Shaping a minibinder against an SCP2 domain

A methionine on one of the target's helices offers its flexible, oily side chain to the binder's first and second helices. The target is an SCP2 domain-containing protein from Moraxellaceae, and the binder is a 66-residue minibinder whose third helix supplies most of the interface.

Target sequence: MAKFLTQDWFTQVNDLTTKAGDLKLPPVIKNLSINLNVTGADGNVSASFYDGVIHQGAKDGALTTLSLDDETLRKVFLERDMGYAMQAFMEGKIRVEGDMGQLMSIQTATPSAEQTQLFKDILAITEI

Starting binder: SEEEIEELLEYIRKVIDEFKEFGDPDGEEIEEIFEELAKSGDPERILQLYAVLNLFKLIYKLFYSQ

The two are predicted to dock like this:
Amino acid sequence: MAKFLTQDWFTQVNDLTTKAGDLKLPPVIKNLSINLNVTGADGNVSASFYDGVIHQGAKDGALTTLSLDDETLRKVFLERDMGYAMQAFMEGKIRVEGDMGQLMSIQTATPSAEQTQLFKDILAITEI
Amino acid sequence: SEEEIEELLEYIRKVIDEFKEFGDPDGEEIEEIFEELAKSGDPERILQLYAVLNLFKLIYKLFYSQ
Repeated sequence: MAKFLTQDWFTQVNDLTTKAGDLKLPPVIKNLSINLNVTGADGNVSASFYDGVIHQGAKDGALTTLSLDDETLRKVFLERDMGYAMQAFMEGKIRVEGDMGQLMSIQTATPSAEQTQLFKDILAITEI
Repeated sequence: SEEEIEELLEYIRKVIDEFKEFGDPDGEEIEEIFEELAKSGDPERILQLYAVLNLFKLIYKLFYSQ
């Protein structure tokens, strides 16, 4: 178990990603590139999603950047509170910049079984 | 335009319905947000919300699909 967004967590995510191997990604997911900026009391964290997996740090040239604080991130993704998520967007707590077309192109995207298994393994080692 | 805004709001409703697979959205809070979006008359902001919700849907599929 590793605390979410810590160095240990990113190290374990990287190990799981390496062990997963070929994810057989659909092209729309394979080409998706997103930076994530998380602000919090324990400092700021940068992460990115590209090549279908999570990376520590920002990717130079990513098409979209999502910015939010730690509390909002946990409410949206760990607690799955969509009412909170929409209200947070309306209040400006969730900021999105860059190519909106990229985010609309994934409307019907379906992750591969291999990618889904990787992300389930990541969730299983994640301590809230 | 009003027609553009109404169409975007309908797309958002569809995405929210899909989130029920992953949890139960708060219907009262959601309707209040729709009312605010409709009053704003700002299709660019509504489009941004729709785009963000598509991203959240993909993330939920990755972590929480059966």

Every structure and binding outcome here is predicted rather than measured. Swaps always refer to the binder and are made on the current lead, meaning the best design so far.

Binder I33 touches that methionine, target M86, along with M90. In helix 3, Q48 meets target F89 and V96, and A51 meets target M100 and L103. What would you expect I33W+Q48K+A51G to do to binding, if anything? Weaken it, the prediction says. K48 gains a salt bridge to target E97, but W33 leaves M90 and G51 hardly reaches its partners. Lost packing may outweigh the new charge pair.

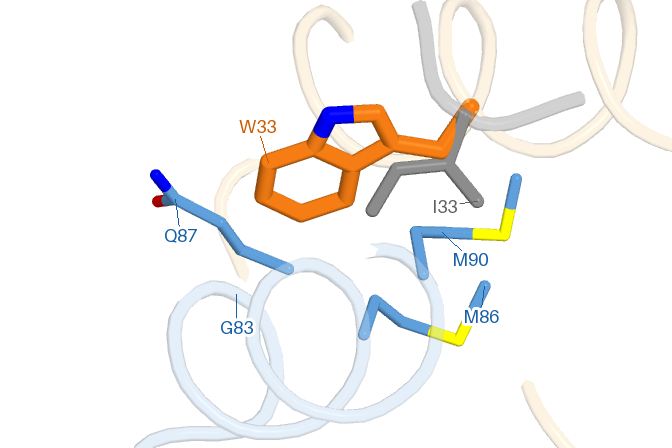
I33W beside target G83, M86, Q87 and M90, with the old side chain gray, the new one orange and target residues blue. Dashes in these pictures mark polar contacts in a single prediction; the discussion ignores those that don't recur across predictions.

Binder Q48 rests on target F89 and V96, L62 sits among target F49, P111, Q115 and F119, and Q66 grazes target K120. Does Q48E+L62F+Q66S compromise recognition? Yes, predicted recognition suffers. E48 pairs with target R95 and F62 adds target I29, so the local contacts do not explain the loss.

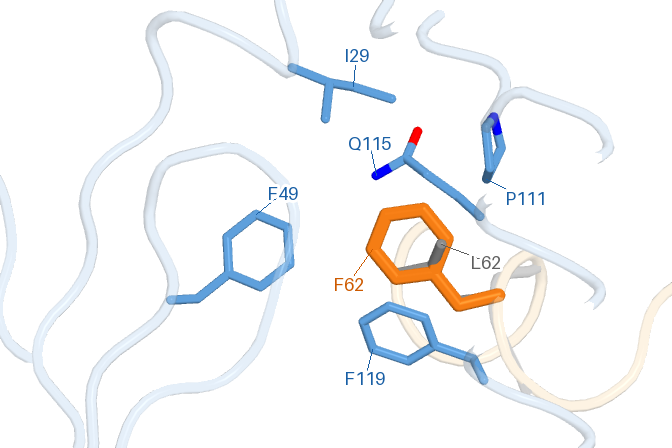
L62F among target I29, F49, P111 and F119.

Binder I30, E36 and L47 touch target M86, M90 and M104, respectively. Should I30V+E36D+L47V be considered a gain-of-binding design? No, it is predicted to lose binding. V30 adds target M82, V47 shifts to target M100, and D36 loses contact. Shorter side chains may cover these methionines less well.

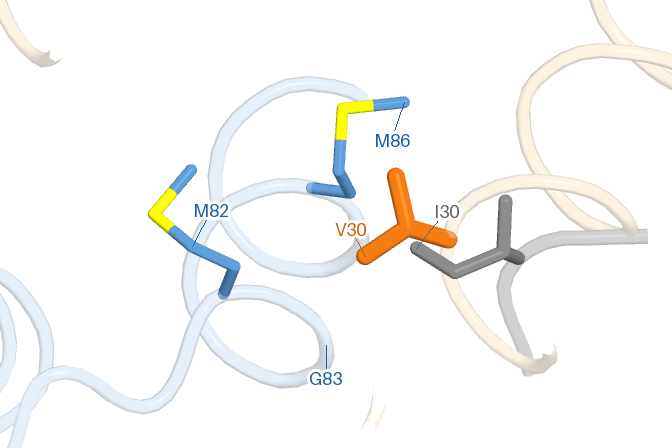
I30V near target M82, G83 and M86.

Binder L37 leans on target M90, L49 on target F89, and L58 on target I106 and P111. How would L37M+L49A+L58D change the interaction? It would weaken it, by prediction. M37 and A49 keep their partners, while D58 only brushes target Q107. A carboxylate probably suits the leucine's nonpolar patch poorly.

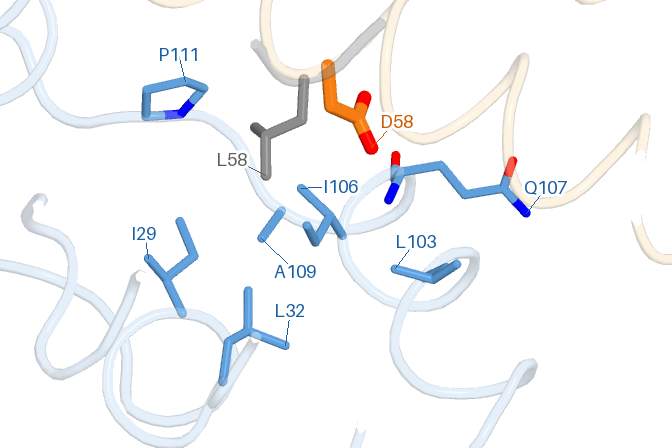
L58D with target I106, Q107 and P111.

Binder L49 touches target F89. Near the tail, Y64 meets target R80 and L123, and Y64 and S65 hydrogen-bond to target F77 and K120, respectively. What consequence does L49W+Y64F+S65N have? Modelled binding becomes weaker. W49 adds target M90, but both hydrogen bonds disappear. Phenylalanine lacks tyrosine's hydroxyl, which may account for part of the cost.

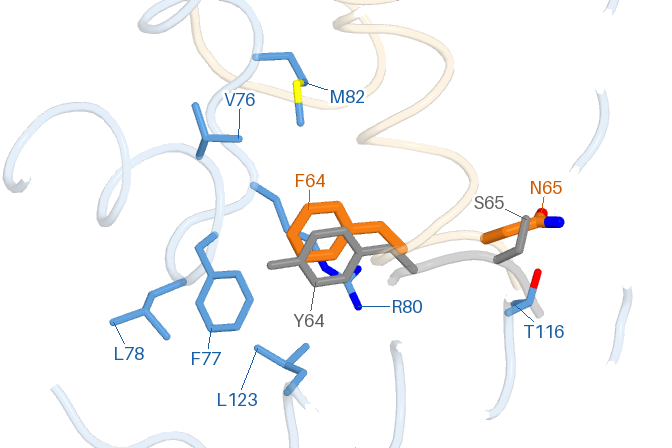
Y64F+S65N near target F77, R80 and L123.

Binder F19 touches target M82, R45 hydrogen-bonds to the target backbone at F89 and M90, and K57 does so at Q107. What would you expect from F19M+R45I+K57H? Probably nothing: predicted binding is about the same, and the start remains the current lead. M19 keeps M82 and I45 lies against F89, but those hydrogen bonds vanish. They may be dispensable, or offset by a new one from binder Q48 to target V96.

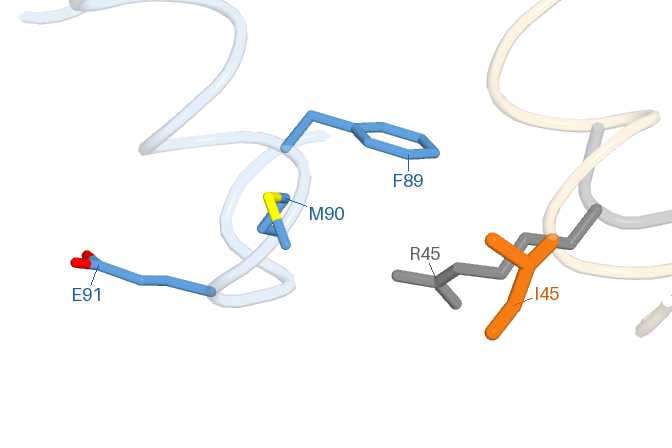
R45I beside target F89, M90 and E91.

The backbone of binder F22 bonds to target R80, while R45 engages target F89 and M90, and Q48 target F89 and V96. Does F22Y+R45K+Q48K compromise recognition? No, predicted recognition improves, and this becomes the current lead. Y22 keeps the bond, and K45 lies along F89 and M90. K48 adds target M100 and a hydrogen bond to the V96 backbone. Lysine's oily stem and polar tip plausibly suit this spot, though Q48K also appeared in a losing design.

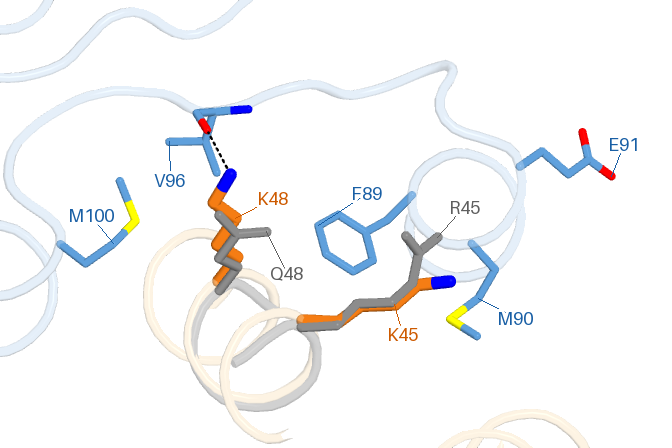
Q48K+R45K against target F89, M90, V96 and M100.

In the binder's first loop, G23 grazes target R80 and D24 has no steady partner, while I33 in helix 2 now touches target M86, Q87 and M90. Is G23A+D24N+I33Y a gain-of-binding design? No, computed binding falls. N24 bonds to the target backbone at E79 and R80, and Y33 at G83. Y33 also leaves M90, a loss the new bonds may not repay.

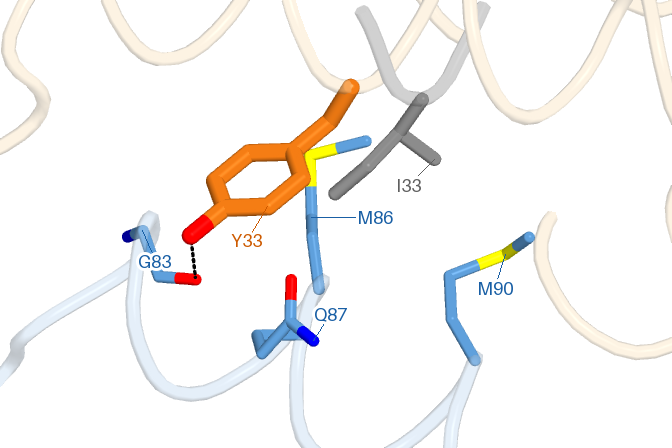
I33Y near target G83, M86, Q87 and M90.

Binder I33 spans target M86 and M90, L62 fills the site around target F49 and P111, and F63 lies on target F119 and L123. How would I33Y+L62Q+F63Q change the interaction? It would greatly weaken it in the model. Y33 loses M86, Q62 keeps only P111 and F119, and Q63 turns to target R80. Uncovering several hydrophobic surfaces at once is the likely cost.

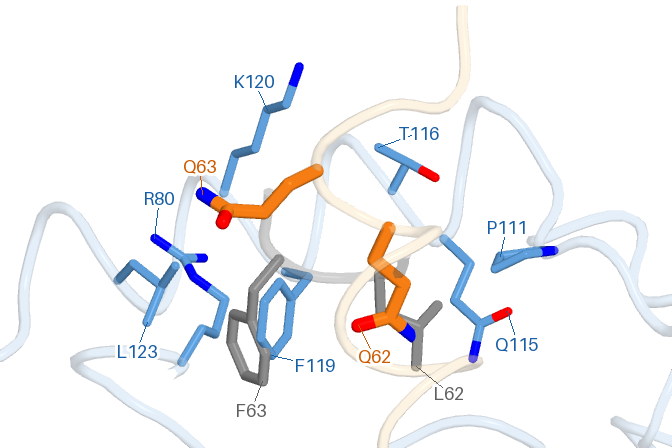
L62Q+F63Q with target R80, P111, F119 and L123.

Binder E36, L37 and K45 all touch target M90, and K45 also meets target F89. What consequence does E36D+L37Y+K45M have? Predicted binding becomes much weaker. Y37 holds M90, but D36 and M45 have no steady contact, suggesting that this patch needs fuller cover.

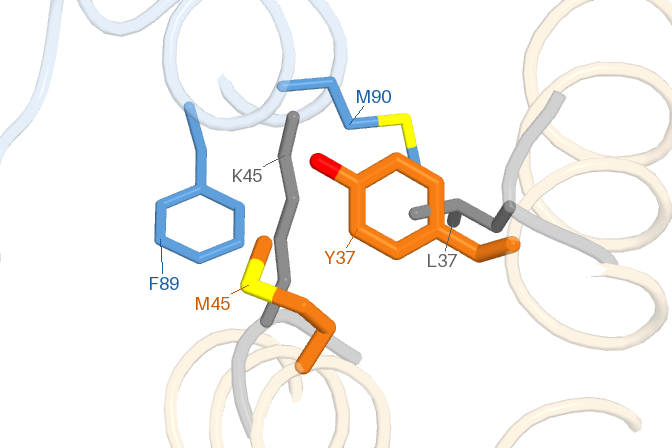
L37Y+K45M beside target F89 and M90.

Binder E29 touches target G83, L37 touches target M90, and F56 nestles among target V76, F77, M82 and I94. What would you expect E29R+L37F+F56L to do? Weaken binding sharply, according to the prediction. F37 keeps M90, R29 makes only glancing contact, and L56 trades its pocket for target A85 and M86. Leucine is probably too small to replace the ring.

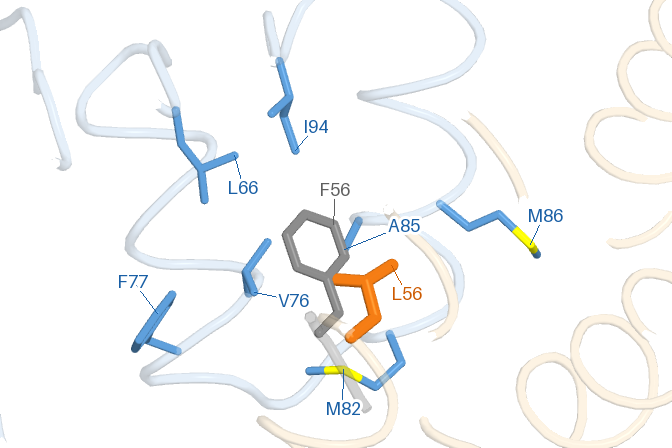
F56L among target V76, F77, M82, M86 and I94.

Binder P25 and Q66 skim target M82 and K120, respectively, while L62 contacts target F49, P111, Q115 and F119. Does P25I+L62Q+Q66N compromise recognition? No, modelled recognition improves, making this the current lead. I25 and N66 remain peripheral, Q62 keeps all the leucine's partners, and binder L58 gains target I29. Glutamine may fit this partly polar site when the neighboring F63 is intact, although no swap is tested alone.

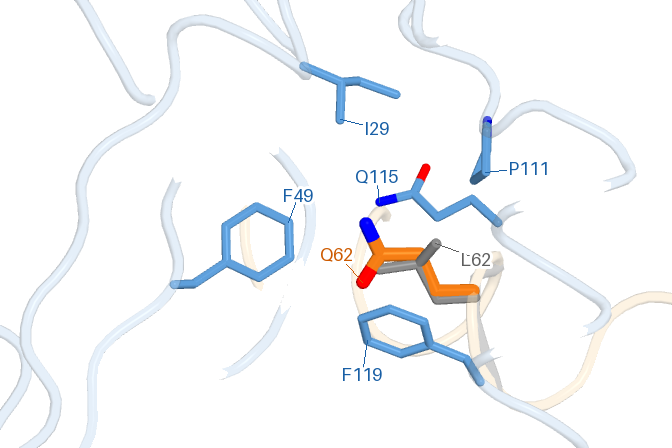
L62Q among target F49, P111, Q115 and F119.

Binder E3 has no steady partner, Y22 bonds through its backbone to target R80, and K45 covers target F89 and M90. Should E3K+Y22W+K45F be considered a gain-of-binding design? Yes, it gains predicted binding and becomes the current lead. K3 stays free and W22 loses the bond. F45 keeps both partners, and binder L49 and L53 gain target M86. An aromatic ring plausibly suits the greasy F89 and M90 surface.

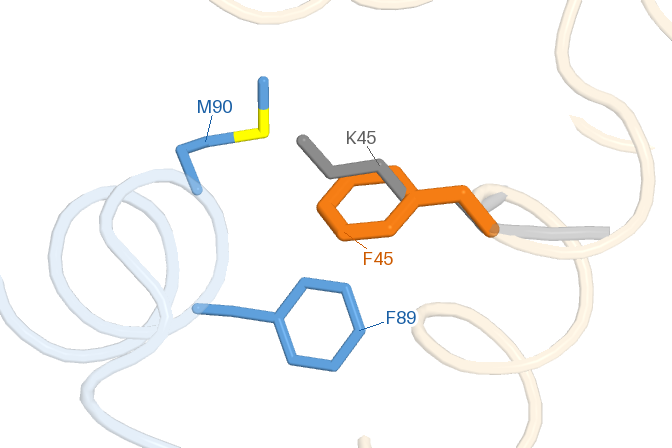
K45F against target F89 and M90.

Binder K14 makes no lasting contact, I33 spans target M86 and M90, and A51 meets target M100 and L103. How would K14E+I33Y+A51G change the interaction? It is expected to weaken it greatly. E14 stays free, Y33 touches only target Q87, and G51 scarcely reaches its partners. Glycine may both remove packing and loosen helix 3.

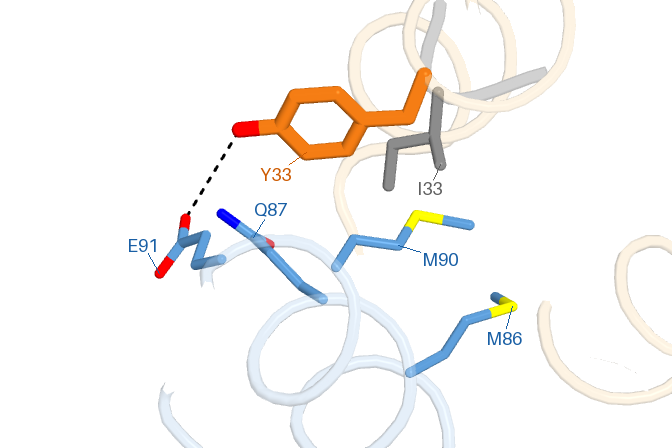
I33Y beside target M86, Q87, M90 and E91.

Binder D24 lacks a steady partner, I33 rests on target M86 and M90, and F63 on target F119 and L123. What consequence does D24N+I33Y+F63Q have? Computed binding becomes far weaker. N24 and Y33 form new hydrogen bonds, but Y33 gives up M86 and Q63 gives up F119. Polar gains again seem a poor exchange for hydrophobic fit.

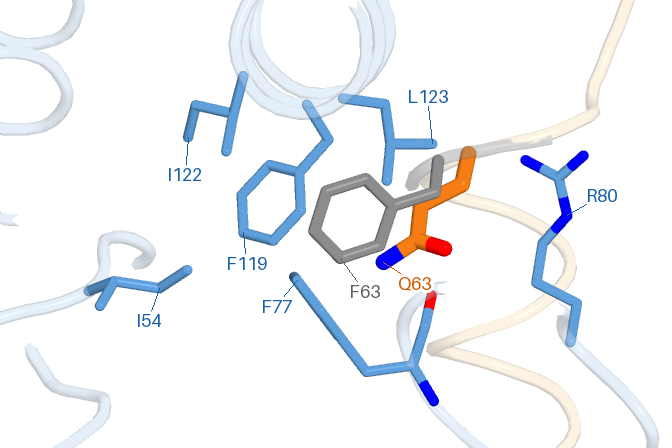
F63Q near target R80, F119 and L123.

Binder F45 covers target F89 and M90, A51 target M100 and L103, and F63 target F119 and L123. What would you expect of F45K+A51G+F63Q? A large drop in predicted binding. K45 keeps its partners, but G51 makes little contact and Q63 leaves F119 for the backbone of target F77. Binder Y60 also loses target V76, so the disturbance may spread along helix 3.

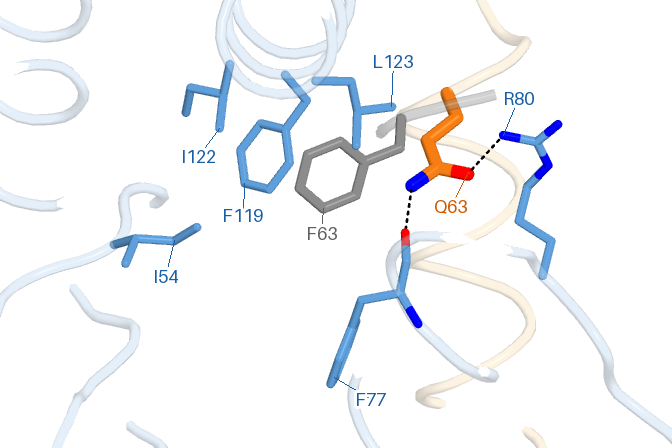
F63Q with target F77, F119 and L123.

Binder I33, A51 and F63 sit on separate hydrophobic patches, around target M86, L103 and F119. Does I33Y+A51G+F63Q compromise recognition? Yes, severely, in the prediction. Y33 bonds to target E91 and Q63 to target F77 and R80, yet they abandon M86 and F119, and G51 merely grazes L103. Lost packing is the likely cause, though each swap's share is unknown.

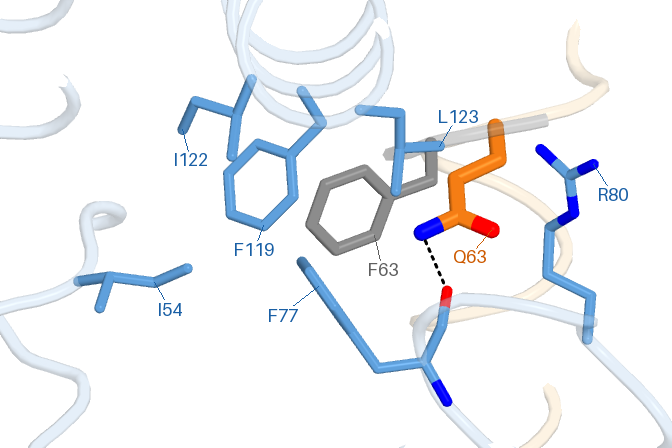
F63Q among target F77, R80, F119 and L123.

Binder W22 brushes target R80, K61 touches target P111 and bonds to the backbone of target A109, and Q62 reaches target F49, P111, Q115 and F119. Is W22Q+K61M+Q62S a gain-of-binding design? No, it loses heavily in modelled binding. Q22 stays marginal, M61 keeps P111 without the bond, and S62 retains only F119. Both lysine's amine and glutamine's length may matter.

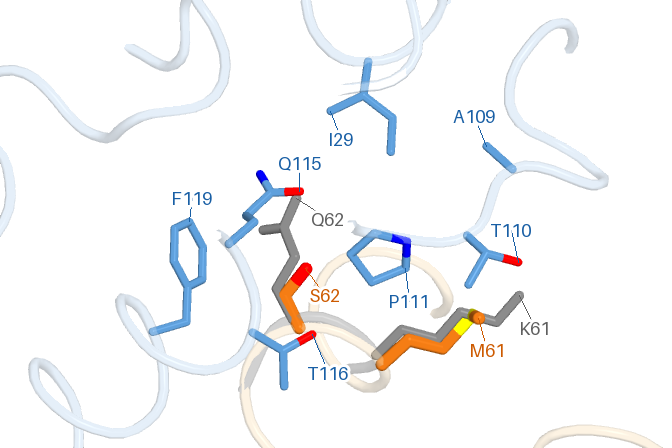
Q62S+K61M near target A109, P111, Q115 and F119.

Binder L49 touches target M86 and F89, Y60 lies among target V76, F77, R80 and M82, and Q62 extends to target F49. How would L49M+Y60W+Q62N change the interaction? It would weaken it, the model suggests. M49 trades M86 for target M90, W60 keeps a hydrogen bond to V76 but loses F77, and N62 falls short of F49. Similar chemistry apparently cannot make up for altered shape.

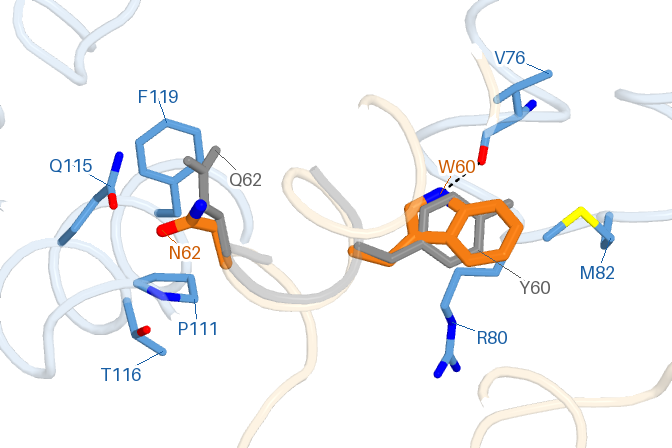
Y60W+Q62N with target V76, R80, M82, P111 and F119.

The best design overall is the lead reached with E3K+Y22W+K45F. Relative to the start it carries E3K+F22W+P25I+R45F+Q48K+L62Q+Q66N, and it is predicted to bind far better, with a confidently modelled interface.

Final binder: SEKEIEELLEYIRKVIDEFKEWGDIDGEEIEEIFEELAKSGDPEFILKLYAVLNLFKLIYKQFYSN

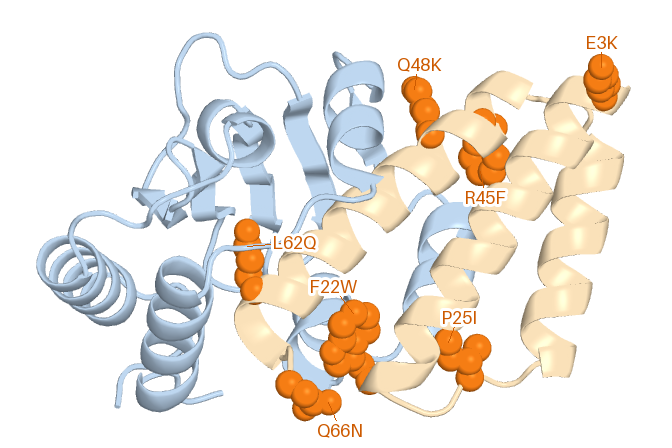
The final complex, with the target pale blue, the binder pale orange and side chains that differ from the start as orange spheres.

So what does this target want? Since the swaps came in groups, advice on any single position is an inference. The predictions favor a hydrophobic face on binder helix 3: small A51 against target M100 and L103, aromatic F56 and Y60 at target V76 and F77, L58 at target I106, and F63 on target F119 and L123. They also favor I33 spanning target M86 and M90, with L37 and F45 covering M90 beside it.

Around that core, the predictions favor long polar binder side chains that also pack: K48 by target V96, K61 by target A109, and Q62 reaching target F49. They disfavor designs with bulky aromatics at binder position 33, glycine at 51, leucine at 56, aspartate at 58, glutamine at 63, or shortened side chains at 36 and 62. Above all, they argue against buying a hydrogen bond at the price of well-fitted hydrophobic contact.